Target, a CarD-like/TRCF RNAP-interacting domain-containing protein from Oscillibacter: MYQVGDLVFYGSTGVCEVTGLTTRTVEWHHRVNFYVFKPLYQQNYIILVPVNITKVFMRPIISKGEANRLLDLIPTIASKAYYNCKLSQLSEHYETFLKTHECLDLMKLTISIYAKKQIADHAQRNFGSVDEKYMRRGEDLLFGELAAALDISKNEAAEHVAARIKLDRRVS
Starting binder, a 63-residue minibinder: HSLTLLEIIISRDDDGNKLFTFTIEDEDGDIEDVVVYANPDVIYEVTNKKGDVLVVQFDPDDQ

Computed backbone of the complex, before any changes:
Amino acid sequence: MYQVGDLVFYGSTGVCEVTGLTTRTVEWHHRVNFYVFKPLYQQNYIILVPVNITKVFMRPIISKGEANRLLDLIPTIASKAYYNCKLSQLSEHYETFLKTHECLDLMKLTISIYAKKQIADHAQRNFGSVDEKYMRRGEDLLFGELAAALDISKNEAAEHVAARIKLDRRVS
Amino acid sequence: HSLTLLEIIISRDDDGNKLFTFTIEDEDGDIEDVVVYANPDVIYEVTNKKGDVLVVQFDPDDQ
Repeated sequence: MYQVGDLVFYGSTGVCEVTGLTTRTVEWHHRVNFYVFKPLYQQNYIILVPVNITKVFMRPIISKGEANRLLDLIPTIASKAYYNCKLSQLSEHYETFLKTHECLDLMKLTISIYAKKQIADHAQRNFGSVDEKYMRRGEDLLFGELAAALDISKNEAAEHVAARIKLDRRVS
Repeated sequence: HSLTLLEIIISRDDDGNKLFTFTIEDEDGDIEDVVVYANPDVIYEVTNKKGDVLVVQFDPDDQ
């Protein structure tokens, strides 16, 4: 049970703050309790989520210690560019990383697409719109959670990830 | 047919009009977003593409 002020990773939205608890009547007589979630990095909406919902994923954000551990894992993550000419299958591949709702999988997704972008840039080839979409989603979710866990800006979280990728290239 | 309410998003359009987006799931597992503009009434009948209805009541001060 989450409390007001808690930070929660919610569904595909990412990091939200619990700003309240509220109750509404559903089906005329059924009182349903809701969390009031405010996305931490988006200012234009709020989300009411039934407190007893089991069909939508939510978890506390990772700890500062876990965020640092994941950053230290970056050199050991096997980043492999994925190619599929069928855009629906390419999307399905990327969605498998998002469906786990695990920060490590967000990191694997984002780093794998960075590898693909680096190859495309080196070969002077276009970077696909599906690839760009999932890169931005991975970045938004990953850097948002790392930033919240480390109490830093998203830009600083992005810099930490980039630094660990560059260190890996120097060691290899 | 029974509808499950998964979430409600409260937002505004570009003109500042308040919107509710109801995410609902039917018994077949089909998920649909239903967008409704806020109005003076506190009772919202949320209807999916199949014609199934879920009723949600807001407090008058939530508008």

The site is a mostly nonpolar strand surface with charged residues at its margins. Target strands supply Y10, R24, T25, V26, F34, I46, I47, L48 and P50, and target loops add E27, W28, N44, Y45, I53 and K55. In the starting model, the binder's first strand lies along this surface: the backbones of I8 and I10 hydrogen-bond to those of target L48 and I46, while L5 packs against F34, and I9 against Y45 and I47. The binder's last strand pairs V55 and Q57 with target E27 and T25 in the same way, L54 covers V26 and E27, and I43 rests on W28. Acidic binder residues face the basic ones: E25 forms a salt bridge with target K55, and D59 and D62 do so with R24.

Structures and outcomes alike are model predictions, and experiments could show something different. Each round is compared with the parent sequence, the best design so far, and its substitutions are carried forward only if the prediction improves.

The first round combines I8E and E25Q. The modelled interaction gets much weaker, so the starting design remains the parent sequence. I8 packs on target F34 and L48 from the first strand, and E25 pairs with K55 from the second. The model settles on no reliable placement for either new side chain. One substitution brings a charge to a nonpolar contact and the other removes a charge that faces a lysine; either could plausibly contribute, and this round cannot separate them.

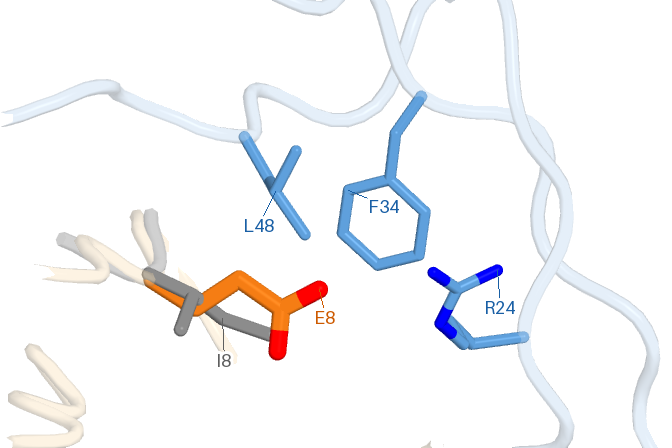
I8E, with the old side chain in gray, the new one in orange and target residues R24, F34 and L48 in blue; the variant is laid onto the parent's pose. Throughout, dashed lines are the polar contacts of just the one model drawn; the text counts only contacts that most of the models share.

The next round pairs H1M with Q57M. Predicted affinity is essentially unchanged, and neither substitution is kept. Residue 1, at the binder's free end, has no steady contact with the target before or after. In the last strand, M57 keeps the backbone pairing with target T25 and the packing against it, and also reaches W28. The extra contact brings no predicted gain. Because the pairing runs through the backbone, it can plausibly survive a change of side chain.

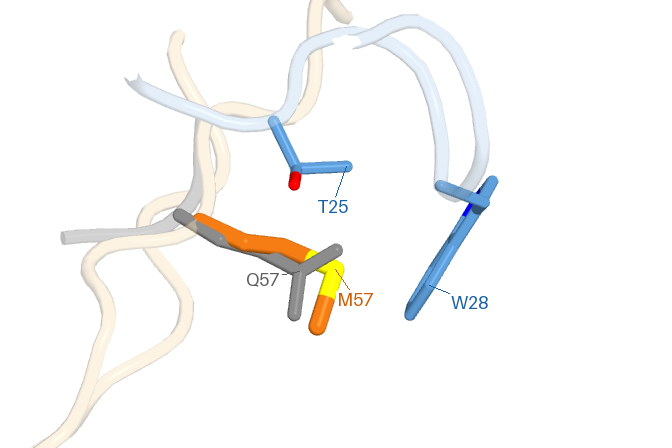
Q57M beside target residues T25 and W28.

H1S and E7Q come next. Together they are computed to be favorable, and both enter the parent sequence. The backbone of S1 now hydrogen-bonds to target E27, where H1 made no steady contact. On the first strand, Q7 retains both contacts of E7, the hydrogen bond to target Y10 and the packing on I47. A neutral amide may suit this position because it stays polar without placing a full charge beside an isoleucine, though the gain cannot be divided between the two substitutions.

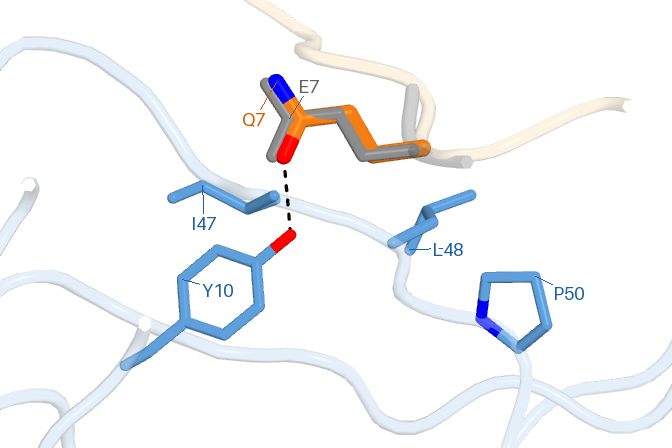
E7Q with target residues Y10, I47, L48 and P50.

The following round tests L5S with E25H. Its outcome is strongly unfavorable in the model. L5 packs on target F34 from the first strand, and E25 again holds the salt bridge to K55. With both replaced, neither residue has a dependable modelled position. Serine is small and polar, so it probably cannot replace leucine's nonpolar bulk against a phenylalanine; the histidine may also play a part.

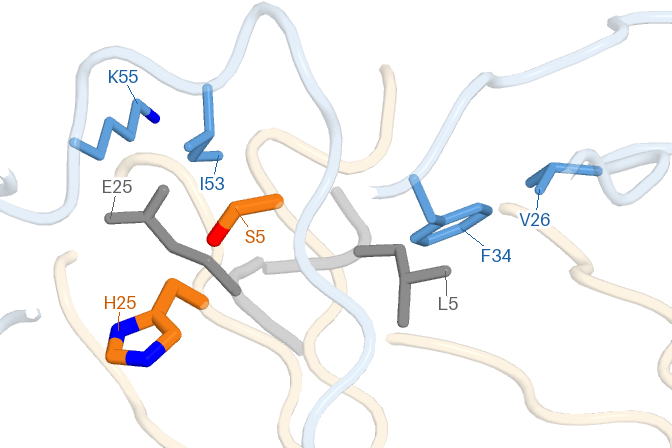
L5S and E25H laid onto the parent's pose, with target residues V26, F34, I53 and K55.

L5N is then combined with F58W. Predicted affinity is far lower, and the binder is modelled in a different pose. Before the change, L5 packs on target F34 and F58, in the loop after the last strand, packs on R24. Afterward neither position keeps a steady target contact. Asparagine is closer to leucine in size than serine is, but it is polar, which is a likely disadvantage next to F34. The tryptophan's share in the shift remains unknown.

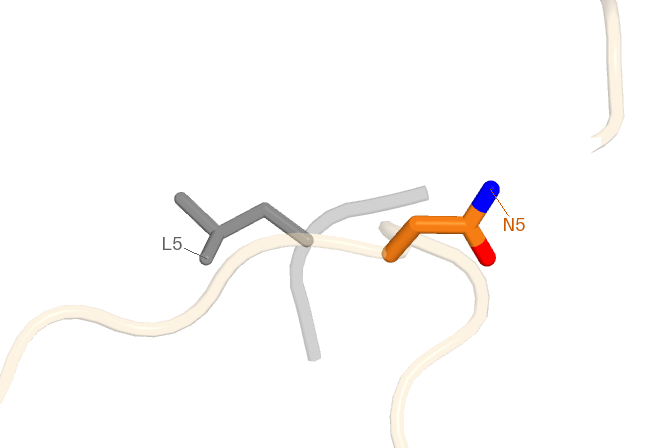
L5N, with the parent binder laid onto the variant's pose; no target residue is close enough to be drawn.

Three substitutions follow: S1T, S11A and D59N. The modelled interaction is about as strong as before, and the parent sequence stands. T1 packs on target E27 but no longer shows the backbone hydrogen bond that S1 makes to it. Near the end of the first strand, A11 packs on Y45, where S11 has only slight contact with N44 and Y45. N59, like D59, makes only marginal contact with R24. Small gains and losses at the edge of the site may simply offset one another.

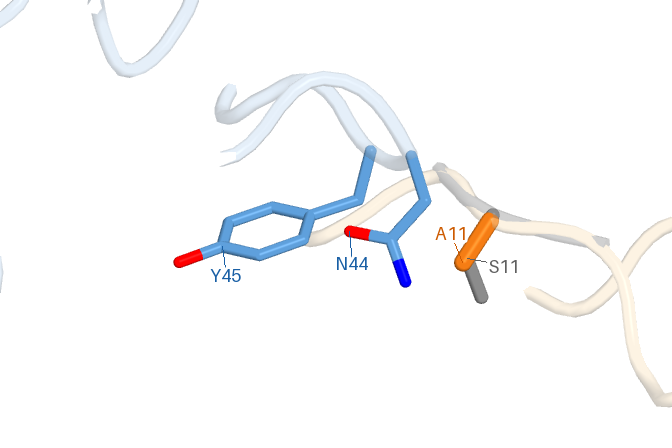
S11A near target residues N44 and Y45.

Q7V, E25V and L54I are tried together. The combination is computed to be highly unfavorable. V7 loses the hydrogen bond to target Y10 and keeps only light contact with the strand residues around I47. V25 still packs on K55 but cannot form the salt bridge, while I54 covers V26 and E27 just as L54 does. Valine has no polar group to offer the tyrosine, which makes position 7 a reasonable suspect, but the round does not isolate it.

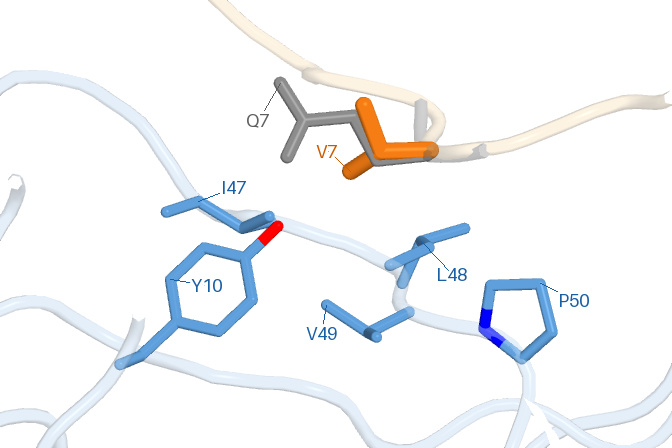
Q7V with target residues Y10, I47, L48, V49 and P50.

R12H and I43V form the next pair. No meaningful change in affinity is predicted. At the end of the first strand, residue 12 makes only slight contact with target N44 in either form. V43, on the fourth strand, packs on W28 as I43 does, so the smaller nonpolar side chain appears sufficient there. L6 loses its packing on K55, without a visible penalty in the outcome.

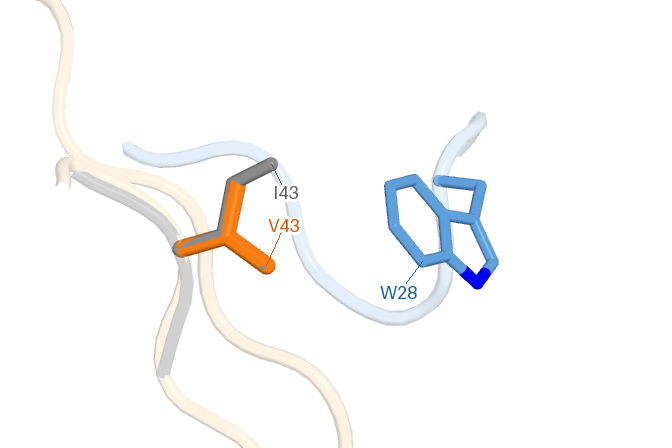
I43V against target residue W28.

The next round brings I8E back, this time with I43T. The modelled interaction gets stronger, and both substitutions join the parent sequence. E8 gives up the packing on target F34 but keeps L48, including the backbone hydrogen bond, and adds a salt bridge with R24. T43 still packs on W28, and V56 now packs on R24. Opposite charges offer a plausible reason for glutamate to be accepted here. In the first round the same substitution accompanied E25Q in a different parent, so its effect seems to depend on its surroundings, and the credit here is shared with I43T.

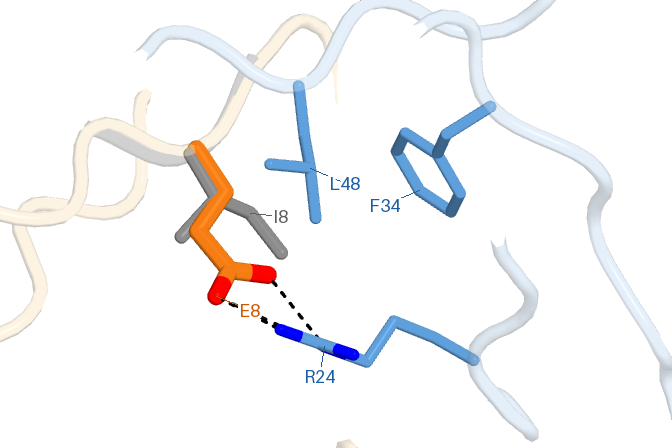
I8E with target residues R24, F34 and L48.

I10R and F58M are introduced together. Predicted affinity is lower, though the drop is less severe than in the worst rounds. R10 keeps the backbone hydrogen bond with target I46 and the packing on I46 and L48, but its positive charge now lies close to that of R24. M58 packs on R24 as F58 does, and S11 loses its packing on Y45. Repulsion between the two arginines is the likeliest reason for the loss.

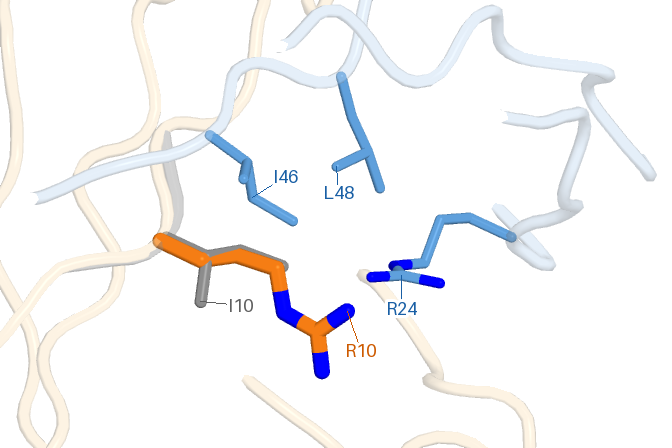
I10R with target residues R24, I46 and L48.

F58M returns, now alongside E27K in the binder. The pair leaves the modelled interaction essentially where it was. Binder residue 27 lies in a loop with no steady target contact, as glutamate or as lysine, and M58 again packs on target R24. Since F58M is tolerated here, the previous round's loss points more firmly to I10R, although the companion substitutions differ.

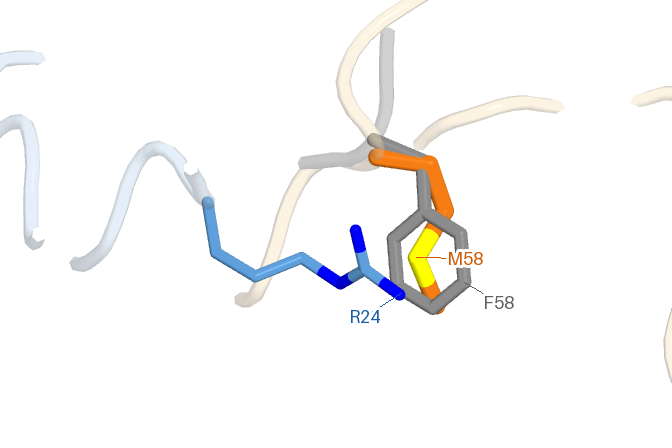
F58M beside target residue R24.

Three substitutions make up the next round: E8I, V42N and F58M. Together they are computed to be favorable, and all three are carried forward. I8 gives up the salt bridge with target R24, regains the packing on F34 and keeps both the packing and the backbone pairing with L48. Residue 42, in a loop, has no steady target contact in either form. M58 only grazes R24 and L48, while D59 now packs on R24 and S1 on E27; V56 loses its contact with R24. Renewed nonpolar contact with F34 may help, but the contacts do not show what V42N contributes.

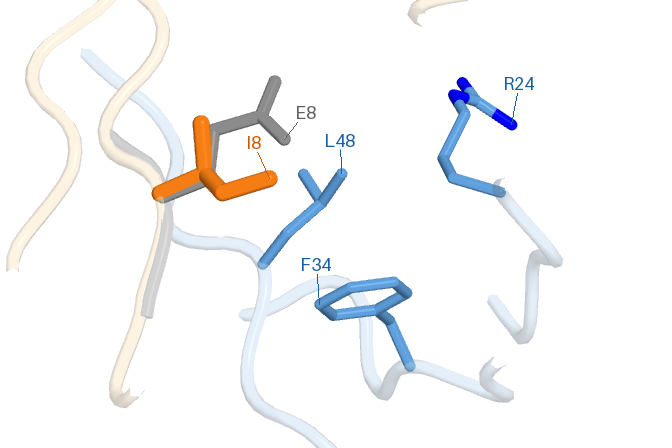
E8I with target residues R24, F34 and L48.

L5E and I9M are paired next. The result is a far weaker predicted interaction. Both positions lie on the first strand, where L5 packs on target F34, and I9 on Y45 and I47. Neither replacement has a trustworthy modelled placement. A negative charge in place of leucine beside F34 is a probable cause, but the effect of methionine at position 9 cannot be judged separately.

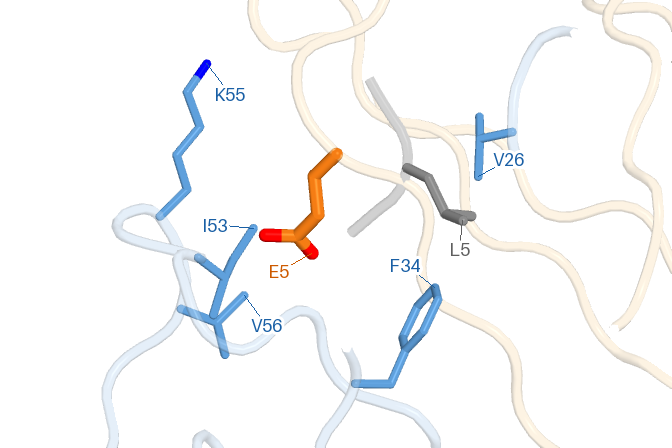
L5E laid onto the parent's pose, with target residues V26, F34, I53, K55 and V56.

The next set is L5R, R12N and Q57E. It too is computed to be strongly unfavorable. In the parent sequence L5 packs on target F34, R12 barely meets N44, and Q57 pairs with T25 through its backbone while packing on T25 and W28. None of the three new side chains is placed reliably. Arginine is long enough to reach past F34, but its charge is a poor match for that nonpolar contact; Q57E may add to the loss.

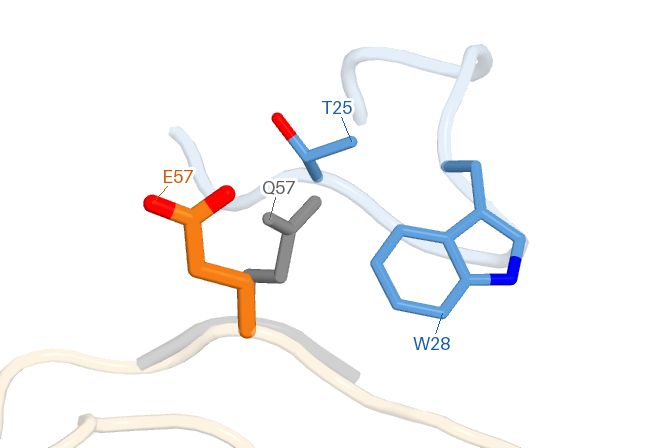
Q57E laid onto the parent's pose, with target residues T25 and W28.

L5F, R12E and L54W come next. Predicted affinity falls sharply. F5 packs on target V26 instead of F34, so a nonpolar side chain of another size and shape does not reproduce the leucine's contact. E12 still only skims N44, and W54 keeps L54's contacts with V26 and E27. S1 loses its packing on E27, and Q57 its packing on W28. The bulk of either new aromatic ring could be responsible.

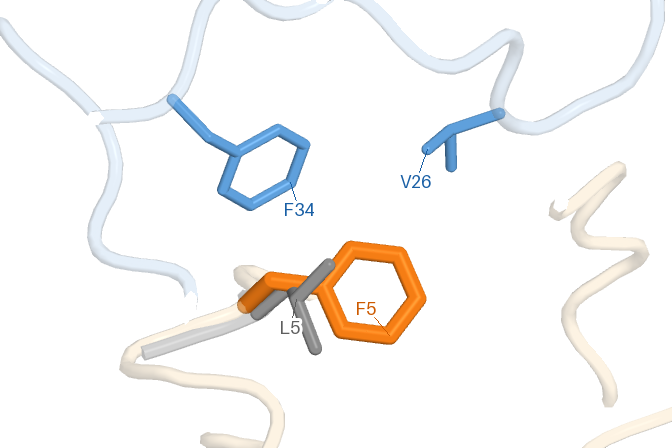
L5F with target residues V26 and F34.

E25I is then tested with L54M. Predicted affinity stays about level, so the parent sequence is retained. I25 packs on target K55 without the salt bridge, M54 covers V26 and E27 as L54 does, and L6 regains packing on K55. The added nonpolar contact may compensate for the lost charge pair, which suggests that this salt bridge is helpful at most, not indispensable.

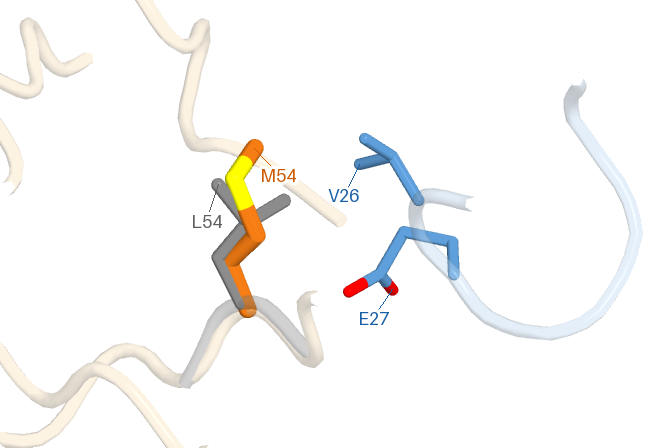
L54M with target residues V26 and E27.

The best design is therefore the parent sequence formed in the round of E8I, V42N and F58M. It differs from the start by H1S, E7Q, V42N, I43T and F58M, and its predicted affinity is far higher than that of the starting design.

Best design: SSLTLLQIIISRDDDGNKLFTFTIEDEDGDIEDVVVYANPDNTYEVTNKKGDVLVVQMDPDDQ

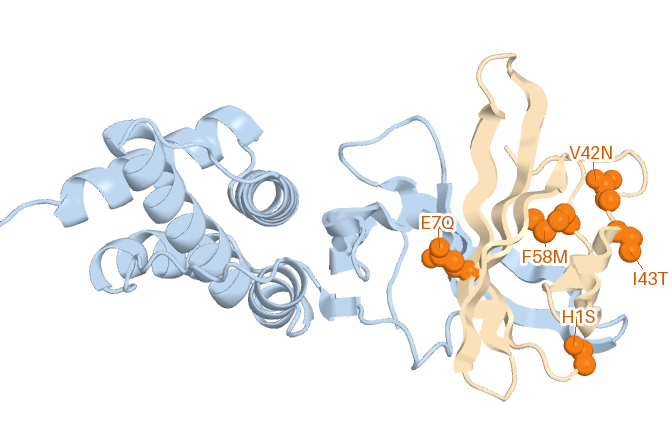
The whole final complex, with the target in pale blue, the binder in pale orange and the side chains that differ from the start shown as orange spheres.

What the predictions favor at this target is a first strand that is nonpolar where it meets the nonpolar surface. Position 5 gives the most consistent signal: leucine packs on target F34, and serine, asparagine, glutamate, arginine and phenylalanine all appear in strongly unfavorable rounds, though always with other substitutions. Position 10 favors isoleucine against I46 and L48, and a positive charge there, close to R24, is best avoided. Isoleucine at position 9 covers Y45 and I47; its only replacement, methionine, is tested together with L5E, so its own effect is unclear. Position 8 depends on context, since isoleucine can pack on F34 and glutamate can pair with R24, and each appears in a favorable round.

Position 7 appears to want a polar, uncharged side chain that can hydrogen-bond to Y10 and still lie against I47. Glutamine does both, while valine loses the hydrogen bond in an unfavorable round. At position 43, isoleucine, valine and threonine all keep the contact with W28, so a large side chain seems unnecessary. Position 54 calls for a nonpolar side chain over V26 and E27; methionine is tolerated alongside E25I, whereas isoleucine and tryptophan occur only in unfavorable combinations.

The last strand's backbone pairing with T25 and E27 is worth preserving. Methionine is tolerated at position 57, while glutamate there remains doubtful. Near K55, an acidic residue at position 25 offers a charge match, but isoleucine can stand in for it in at least one setting. Acidic residues near R24 also fit by charge, although D59N makes little difference in its round. Positions with little or no target contact, such as 12 and 27, offer little leverage in these models, and the part played by V42N remains unexplained.